Client: My starting design is a nanobody against a Rhizobium aldolase. How does it sit?

Target sequence: MKNESGAETSEPFDSSPLNEIRARRNRLAGYWAGQKLNLSGDDLSAYVEDVHRSDFEIAGDADIIAKLIHDLEAKGITVSEEEMRKLLKSFHRQSLLDSHSTD

Starting nanobody: EVQLVESGGGLVQAGGSLRLFCAASGFTISNYAMAWLRQAPGKRREWVALIFIDVSPNYADSVKDRFTISRDNAKNTVSLQMNSLKPEDTAIYFCARIGLRGDILWGQGTQVTVSS

Structure prediction before any mutation:
Amino acid sequence: MKNESGAETSEPFDSSPLNEIRARRNRLAGYWAGQKLNLSGDDLSAYVEDVHRSDFEIAGDADIIAKLIHDLEAKGITVSEEEMRKLLKSFHRQSLLDSHSTD
Amino acid sequence: EVQLVESGGGLVQAGGSLRLFCAASGFTISNYAMAWLRQAPGKRREWVALIFIDVSPNYADSVKDRFTISRDNAKNTVSLQMNSLKPEDTAIYFCARIGLRGDILWGQGTQVTVSS
């Protein structure tokens, strides 16, 4: 399986620092939601990537927010759009901090 | 070297309490999401608790209101306070770091055994 999709755009696909930070944010959100869904092991890993893949827009978050709310609601967990945007903002801040850390 | 070392496990009677500790070396925990997982005999490893930087911690439904995850950045440790323990909580408990690309680092684990 390819690590990238949509390689045939008018500019190089998805190597910018902002896309890396956004991908980390999306993965953090995926771990957060996946644990609330009681996913573990490979199921959790697959979900985390599915959440990131739901993010089609560089500037907008509507698709990932809709997915997260829908998935959680299917398990009886209600998170408003306002709460979800607040969570994504917090995960974005964490992703920025992670990008300055070295192992 | 980068590693996580769990401690504080042991034998406890149902209804009792234990506190687990996870010491990180080779990196600082302050910028990472950290977690506890557990694995009971014959079962898959399951997520128990997640702690983020600016978001409230998550807990598995089975441990909600009984377990508390916390971090001590000055000591570079994560802990798990486990109250009202049940035999079903018997497992090897692992501390984990969620890496920048979603990779998981975890240690050897610490055994918790809850007798009825």

Consultant: It lies across a mostly helical surface. Numbering each chain sequentially, its CDR2 meets target Trp32, Phe91 and Gln94, CDR3 and framework Trp47 flank target Tyr31, and CDR1 reaches toward the target's C-terminus. The structures and binding effects here may be plausible, but they are computed, not measured.

Client: Does tyrosine in place of binder Asn58 improve affinity?

Consultant: No, predicted affinity is far poorer. This CDR2 asparagine hydrogen-bonds to target Trp32 and Lys36, whereas the variant has no reliable pose. A bulky ring probably cannot reproduce that close polar fit.

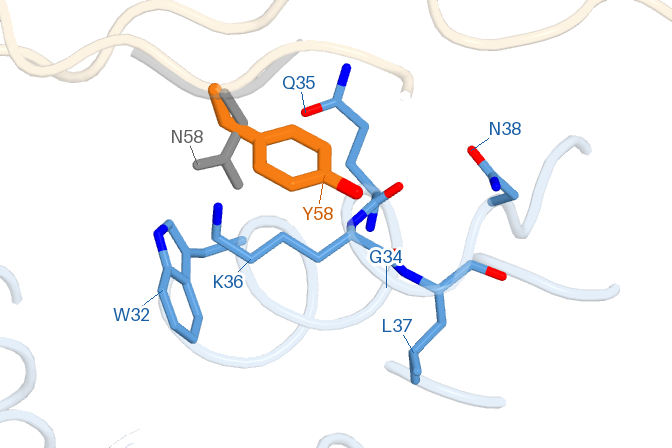
Tyrosine in place of Asn58 near target Trp32, Gln35 and Lys36, with the old side chain gray, the new orange and the target blue. The close-ups each come from a single predicted structure, whose polar contacts are dashed; a bond that most other predictions lack is treated as absent in the text.

Client: Determine whether binding rises with glutamine in place of binder Leu100.

Consultant: No, predicted binding falls sharply. This CDR3 leucine rests against target Arg24 and Asp98; with glutamine, the placement becomes uncertain. Those charged residues may offer their carbon stems, favoring a less polar partner.

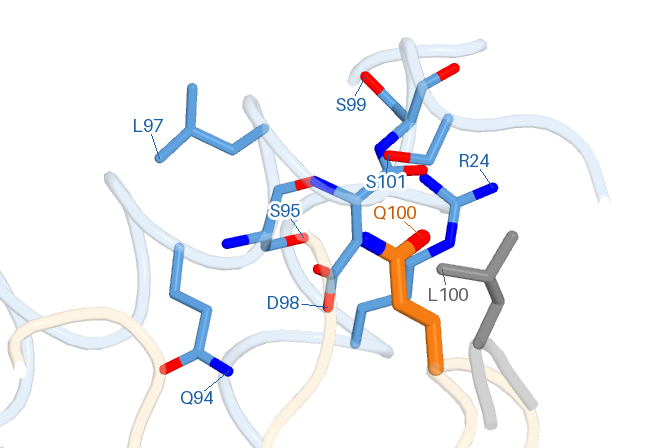
Glutamine in place of Leu100, near target Arg24 and Asp98.

Client: How does binding shift with valine in place of binder Ile29 and glycine in place of Ser56?

Consultant: It shifts far downward in the prediction, with no dependable pose. Neither original residue consistently touches the target. The shape of CDR1 or CDR2 may suffer, but neither swap can be singled out.

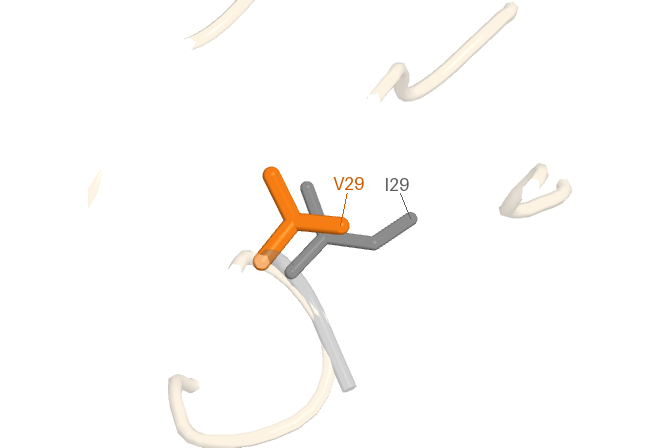
Valine in place of Ile29, with no target residue close enough to draw.

Client: Does isoleucine in place of binder Asp54 bring stronger binding?

Consultant: Yes, stronger binding is predicted. CDR2 trades a salt bridge with target Arg93 for packing against Arg93 and Gln94, while framework Arg45 and Trp47 gain backbone hydrogen bonds to target Gly41 and Gln35, respectively. Covering those long side chains may be worth more than an exposed charge pair. This becomes the incumbent, the design that further swaps build on.

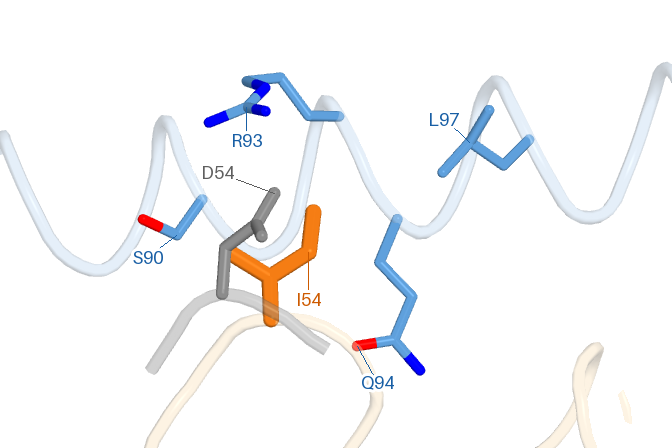
Isoleucine in place of Asp54, near target Ser90, Arg93 and Gln94.

Client: Do phenylalanine in place of binder Val55 and valine in place of Asn58 give better affinity?

Consultant: No, expected affinity is much poorer, and the pose is unresolved. Val55 nestles against target Leu87 and Phe91, where a ring might crowd, and valine lacks Asn58's hydrogen-bonding amide. Either swap could be responsible.

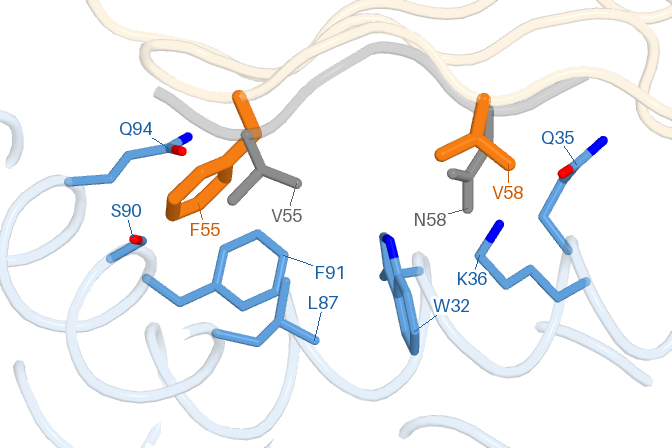
Phenylalanine in place of Val55 and valine in place of Asn58, near target Trp32, Lys36, Leu87 and Phe91.

Client: Does binding rise with proline in place of binder Phe52?

Consultant: No, computed binding falls steeply, leaving no trustworthy pose. Phe52 packs against target Trp32 and Phe91. Proline removes that aromatic surface and may also distort CDR2.

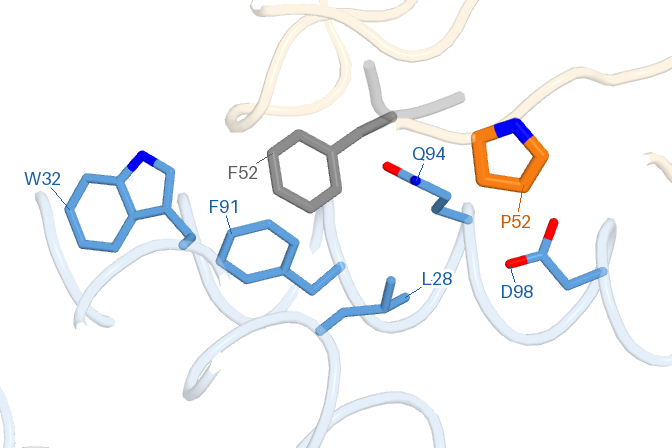
Proline in place of Phe52, near target Leu28, Trp32 and Phe91.

Client: Can you tell me how binding shifts with arginine in place of binder Gly102?

Consultant: Predicted binding hardly shifts. In CDR3, glycine's backbone hydrogen bond to target Tyr31 gives way to packing against target Arg27 and Glu49, while binder Asn58 loses a hydrogen bond to target Trp32. Gains and losses seem to cancel, so glycine stays.

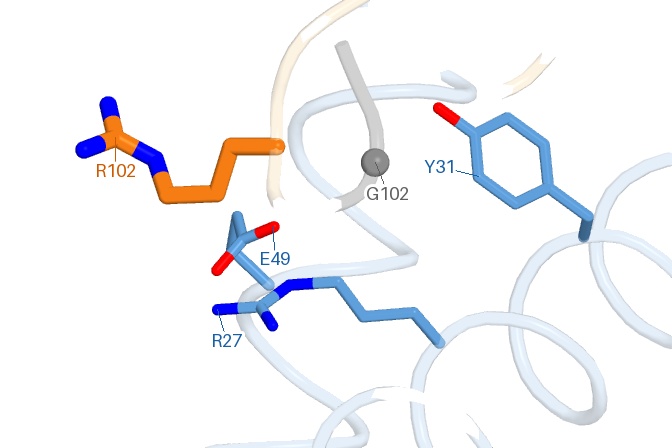
Arginine in place of Gly102, near target Arg27, Tyr31 and Glu49.

Client: Does tyrosine in place of binder Asn31 strengthen binding?

Consultant: No, modelled binding roughly matches the incumbent's. This CDR1 asparagine only grazes target Asp98 and Ser101. Tyrosine leans on Ser101, but a small polar residue probably offers a ring little to bury. Asparagine stays.

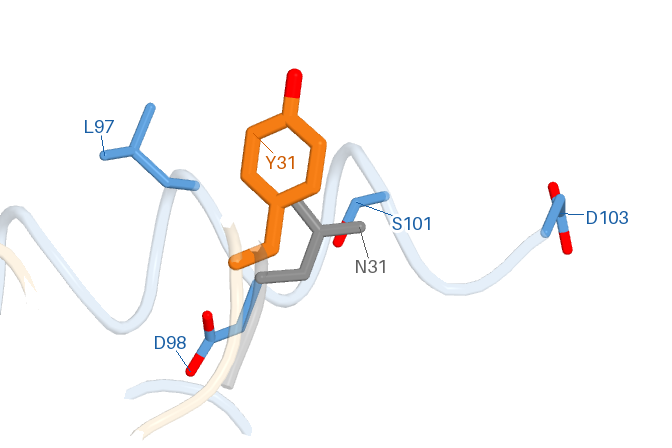
Tyrosine in place of Asn31, near target Asp98 and Ser101.

Client: With Ile54 present, does tyrosine in place of binder Asn58 improve affinity?

Consultant: No, predicted affinity is again far poorer, with no settled pose. Ile54 apparently cannot compensate for losing asparagine's hydrogen bonds to target Trp32 and Lys36.

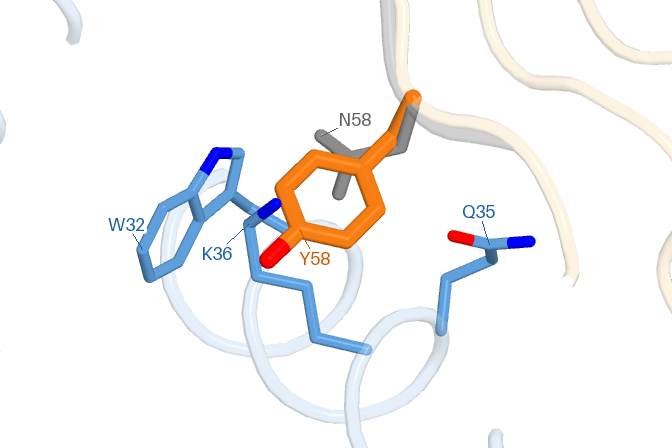
Tyrosine in place of Asn58, near target Trp32, Gln35 and Lys36.

Client: Determine whether binding rises with glycine in place of binder Ala33.

Consultant: No, it falls markedly in the prediction, and the pose is doubtful. Alanine only brushes target Leu28 and Gln94, so contacts explain little. Glycine may loosen the end of CDR1.

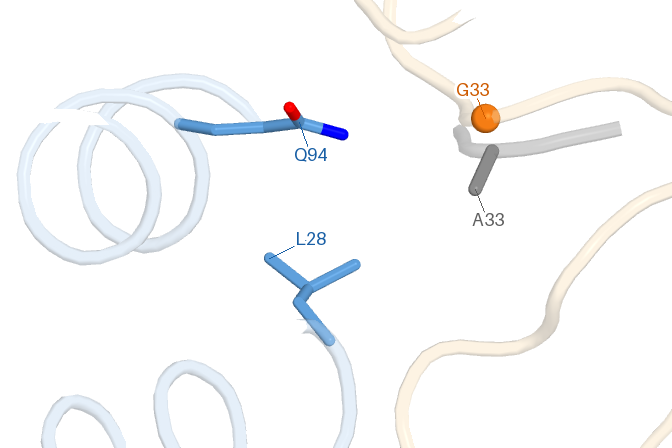
Glycine in place of Ala33, near target Leu28 and Gln94.

Client: How does binding shift, if at all, with valine in place of binder Ile53?

Consultant: Predicted binding shifts upward. Both residues pack on target Gln94 and hydrogen-bond to it through their backbone, but binder Asn31 now settles against target Leu97. The shorter CDR2 side chain may let CDR1 sit closer. This is the new incumbent.

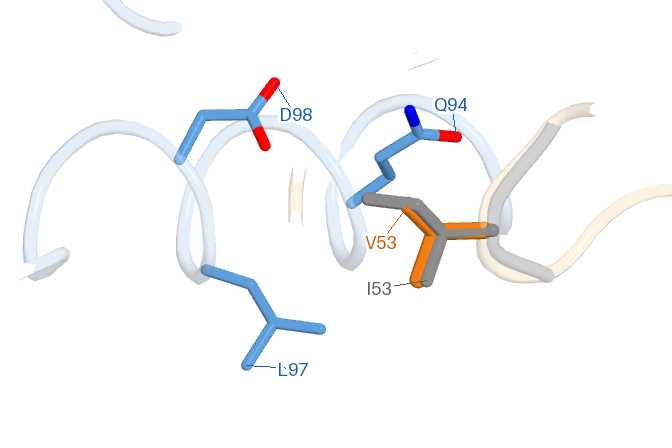
Valine in place of Ile53, near target Gln94 and Leu97.

Client: Do arginine in place of binder Tyr32 and isoleucine in place of Tyr59 bring stronger binding?

Consultant: Yes, stronger binding is expected. In the incumbent, CDR1's Tyr32 merely skims target Gln94 and Asp98; arginine hydrogen-bonds to the backbone of target Thr102 and forms a salt bridge with Asp103. Binder position 59 scarcely meets target Gln35 either way. A positive charge plausibly suits the acidic tail, but the credit belongs to the pair, and both carry forward.

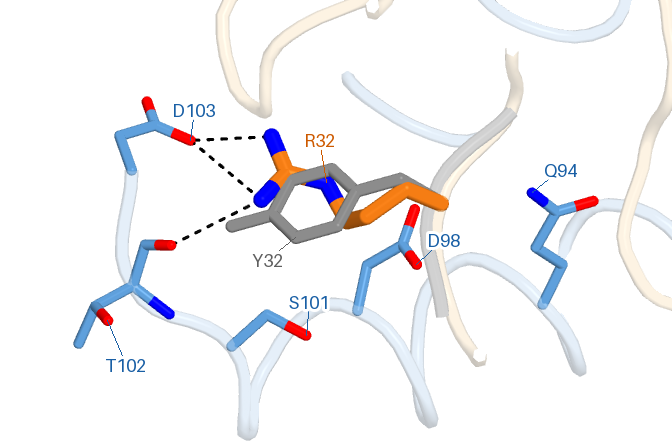
Arginine in place of Tyr32, near target Asp98, Thr102 and Asp103.

Client: Does tryptophan in place of binder Asn58 give better affinity?

Consultant: No, computed affinity is far poorer, without a credible pose. Asparagine hydrogen-bonds to both the backbone and side chain of target Trp32. Like tyrosine, tryptophan probably lacks the size and geometry for that job.

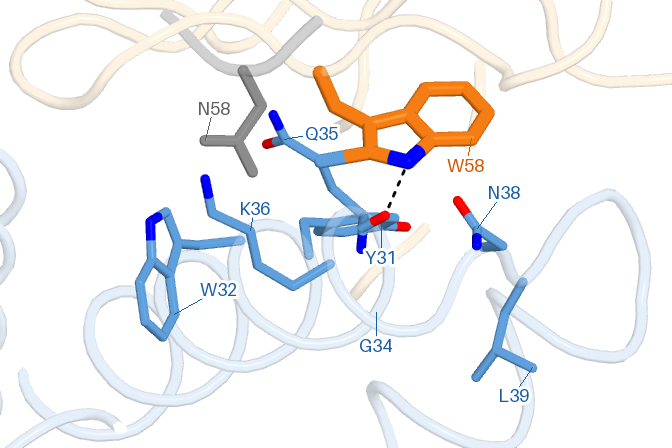
Tryptophan in place of Asn58, near target Trp32, Gln35 and Lys36.

Client: Does binding rise with tyrosine in place of binder Arg97?

Consultant: No, predicted binding falls. This CDR3 arginine now just grazes target Asp103, and tyrosine makes no lasting contact. Binder Asn31 gains a hydrogen bond to target Ser101, but binder Trp47 loses its bonds to target Gln35 and Gly41. Removing positive charge near the acidic tail may alter how the nanobody sits.

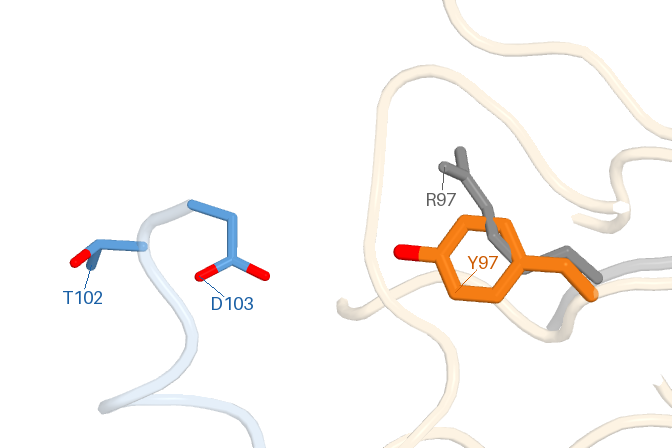
Tyrosine in place of Arg97, near target Thr102 and Asp103.

Client: How does binding shift with tyrosine in place of binder Leu100?

Consultant: It stays about level in the prediction. Tyrosine packs on target Arg24 and Asp98 as leucine does, though binder Ile104 loses contact with target Tyr31. Given the glutamine result, this site seems to want a substantial nonpolar surface. Leucine stays.

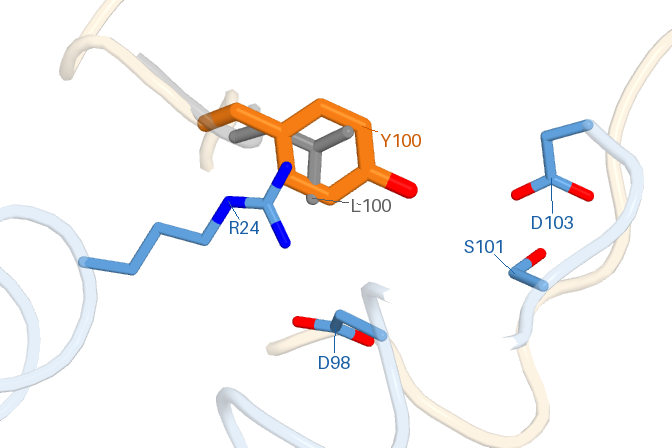
Tyrosine in place of Leu100, near target Arg24 and Asp98.

Client: Does proline in place of binder Ile59 strengthen binding?

Consultant: No, modelled binding weakens greatly. Either residue only brushes target Gln35, but the neighbors rearrange. Binder Trp47 gains packing on Gln35 while losing hydrogen bonds to it and Gly41. Binder Asn58 gains bonds to target Gln35 and Lys36 but loses one to Trp32. Proline's constrained backbone probably distorts this stretch beside CDR2.

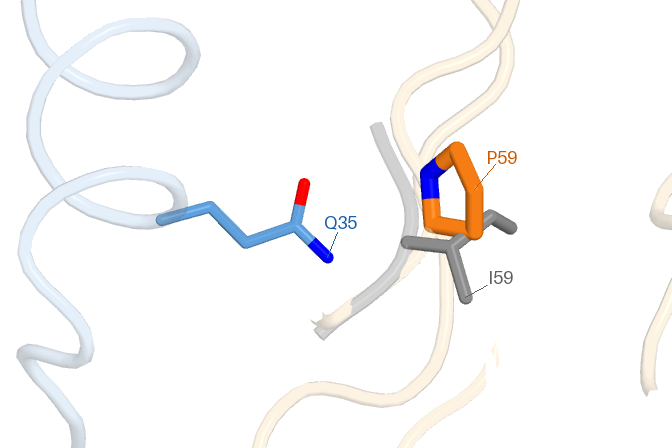
Proline in place of Ile59, near target Gln35.

Client: Do leucine in place of binder Ala33 and asparagine in place of Gly99 improve affinity?

Consultant: No, predicted affinity is much poorer, and no convincing pose emerges. Ala33 lightly touches target Leu28 and Gln94, while CDR3's Gly99 has no stable contact. Crowding or loop strain is possible, but the swaps cannot be separated.

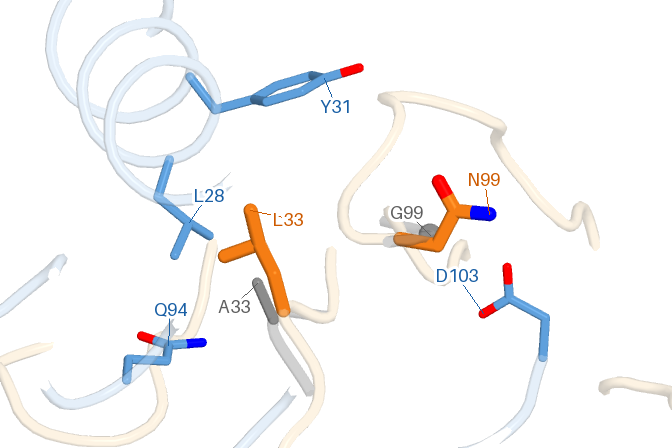
Leucine in place of Ala33 and asparagine in place of Gly99, near target Leu28, Tyr31 and Gln94.

Client: Which design comes out best overall?

Consultant: The one carrying Arg32, Val53, Ile54 and Ile59. It is predicted to bind far better than the starting design, and its interface is modelled with confidence.

Final nanobody: EVQLVESGGGLVQAGGSLRLFCAASGFTISNRAMAWLRQAPGKRREWVALIFVIVSPNIADSVKDRFTISRDNAKNTVSLQMNSLKPEDTAIYFCARIGLRGDILWGQGTQVTVSS

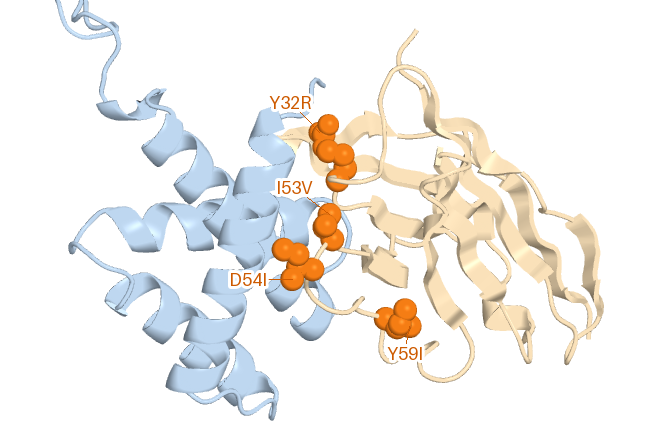
The whole final complex, with the target pale blue, the binder pale orange and side chains differing from the start as orange spheres.

Client: What does this target want from a binder?

Consultant: The predictions favor a largely nonpolar CDR2: aromatic Phe52 against target Leu28, Trp32 and Phe91, compact Val53 beside Gln94, Ile54 along Arg93, and Val55 at Leu87. Binder Asn58 supplies a small amide for target Trp32. Binder Trp47, Leu50, Ile98 and Ile104 surround target Tyr31, while leucine or tyrosine at binder position 100 covers target Arg24 and Asp98. Positive charge appears welcome near target Asp103, supplied by binder Arg97 and by Arg32, which is assessed only together with Ile59.

On the binder, the predictions argue against large rings at 58, proline at 52 or 59, glycine at 33, glutamine at 100 and tyrosine at 97. Even residues with little target contact deserve care, since they may hold the binding loops in shape.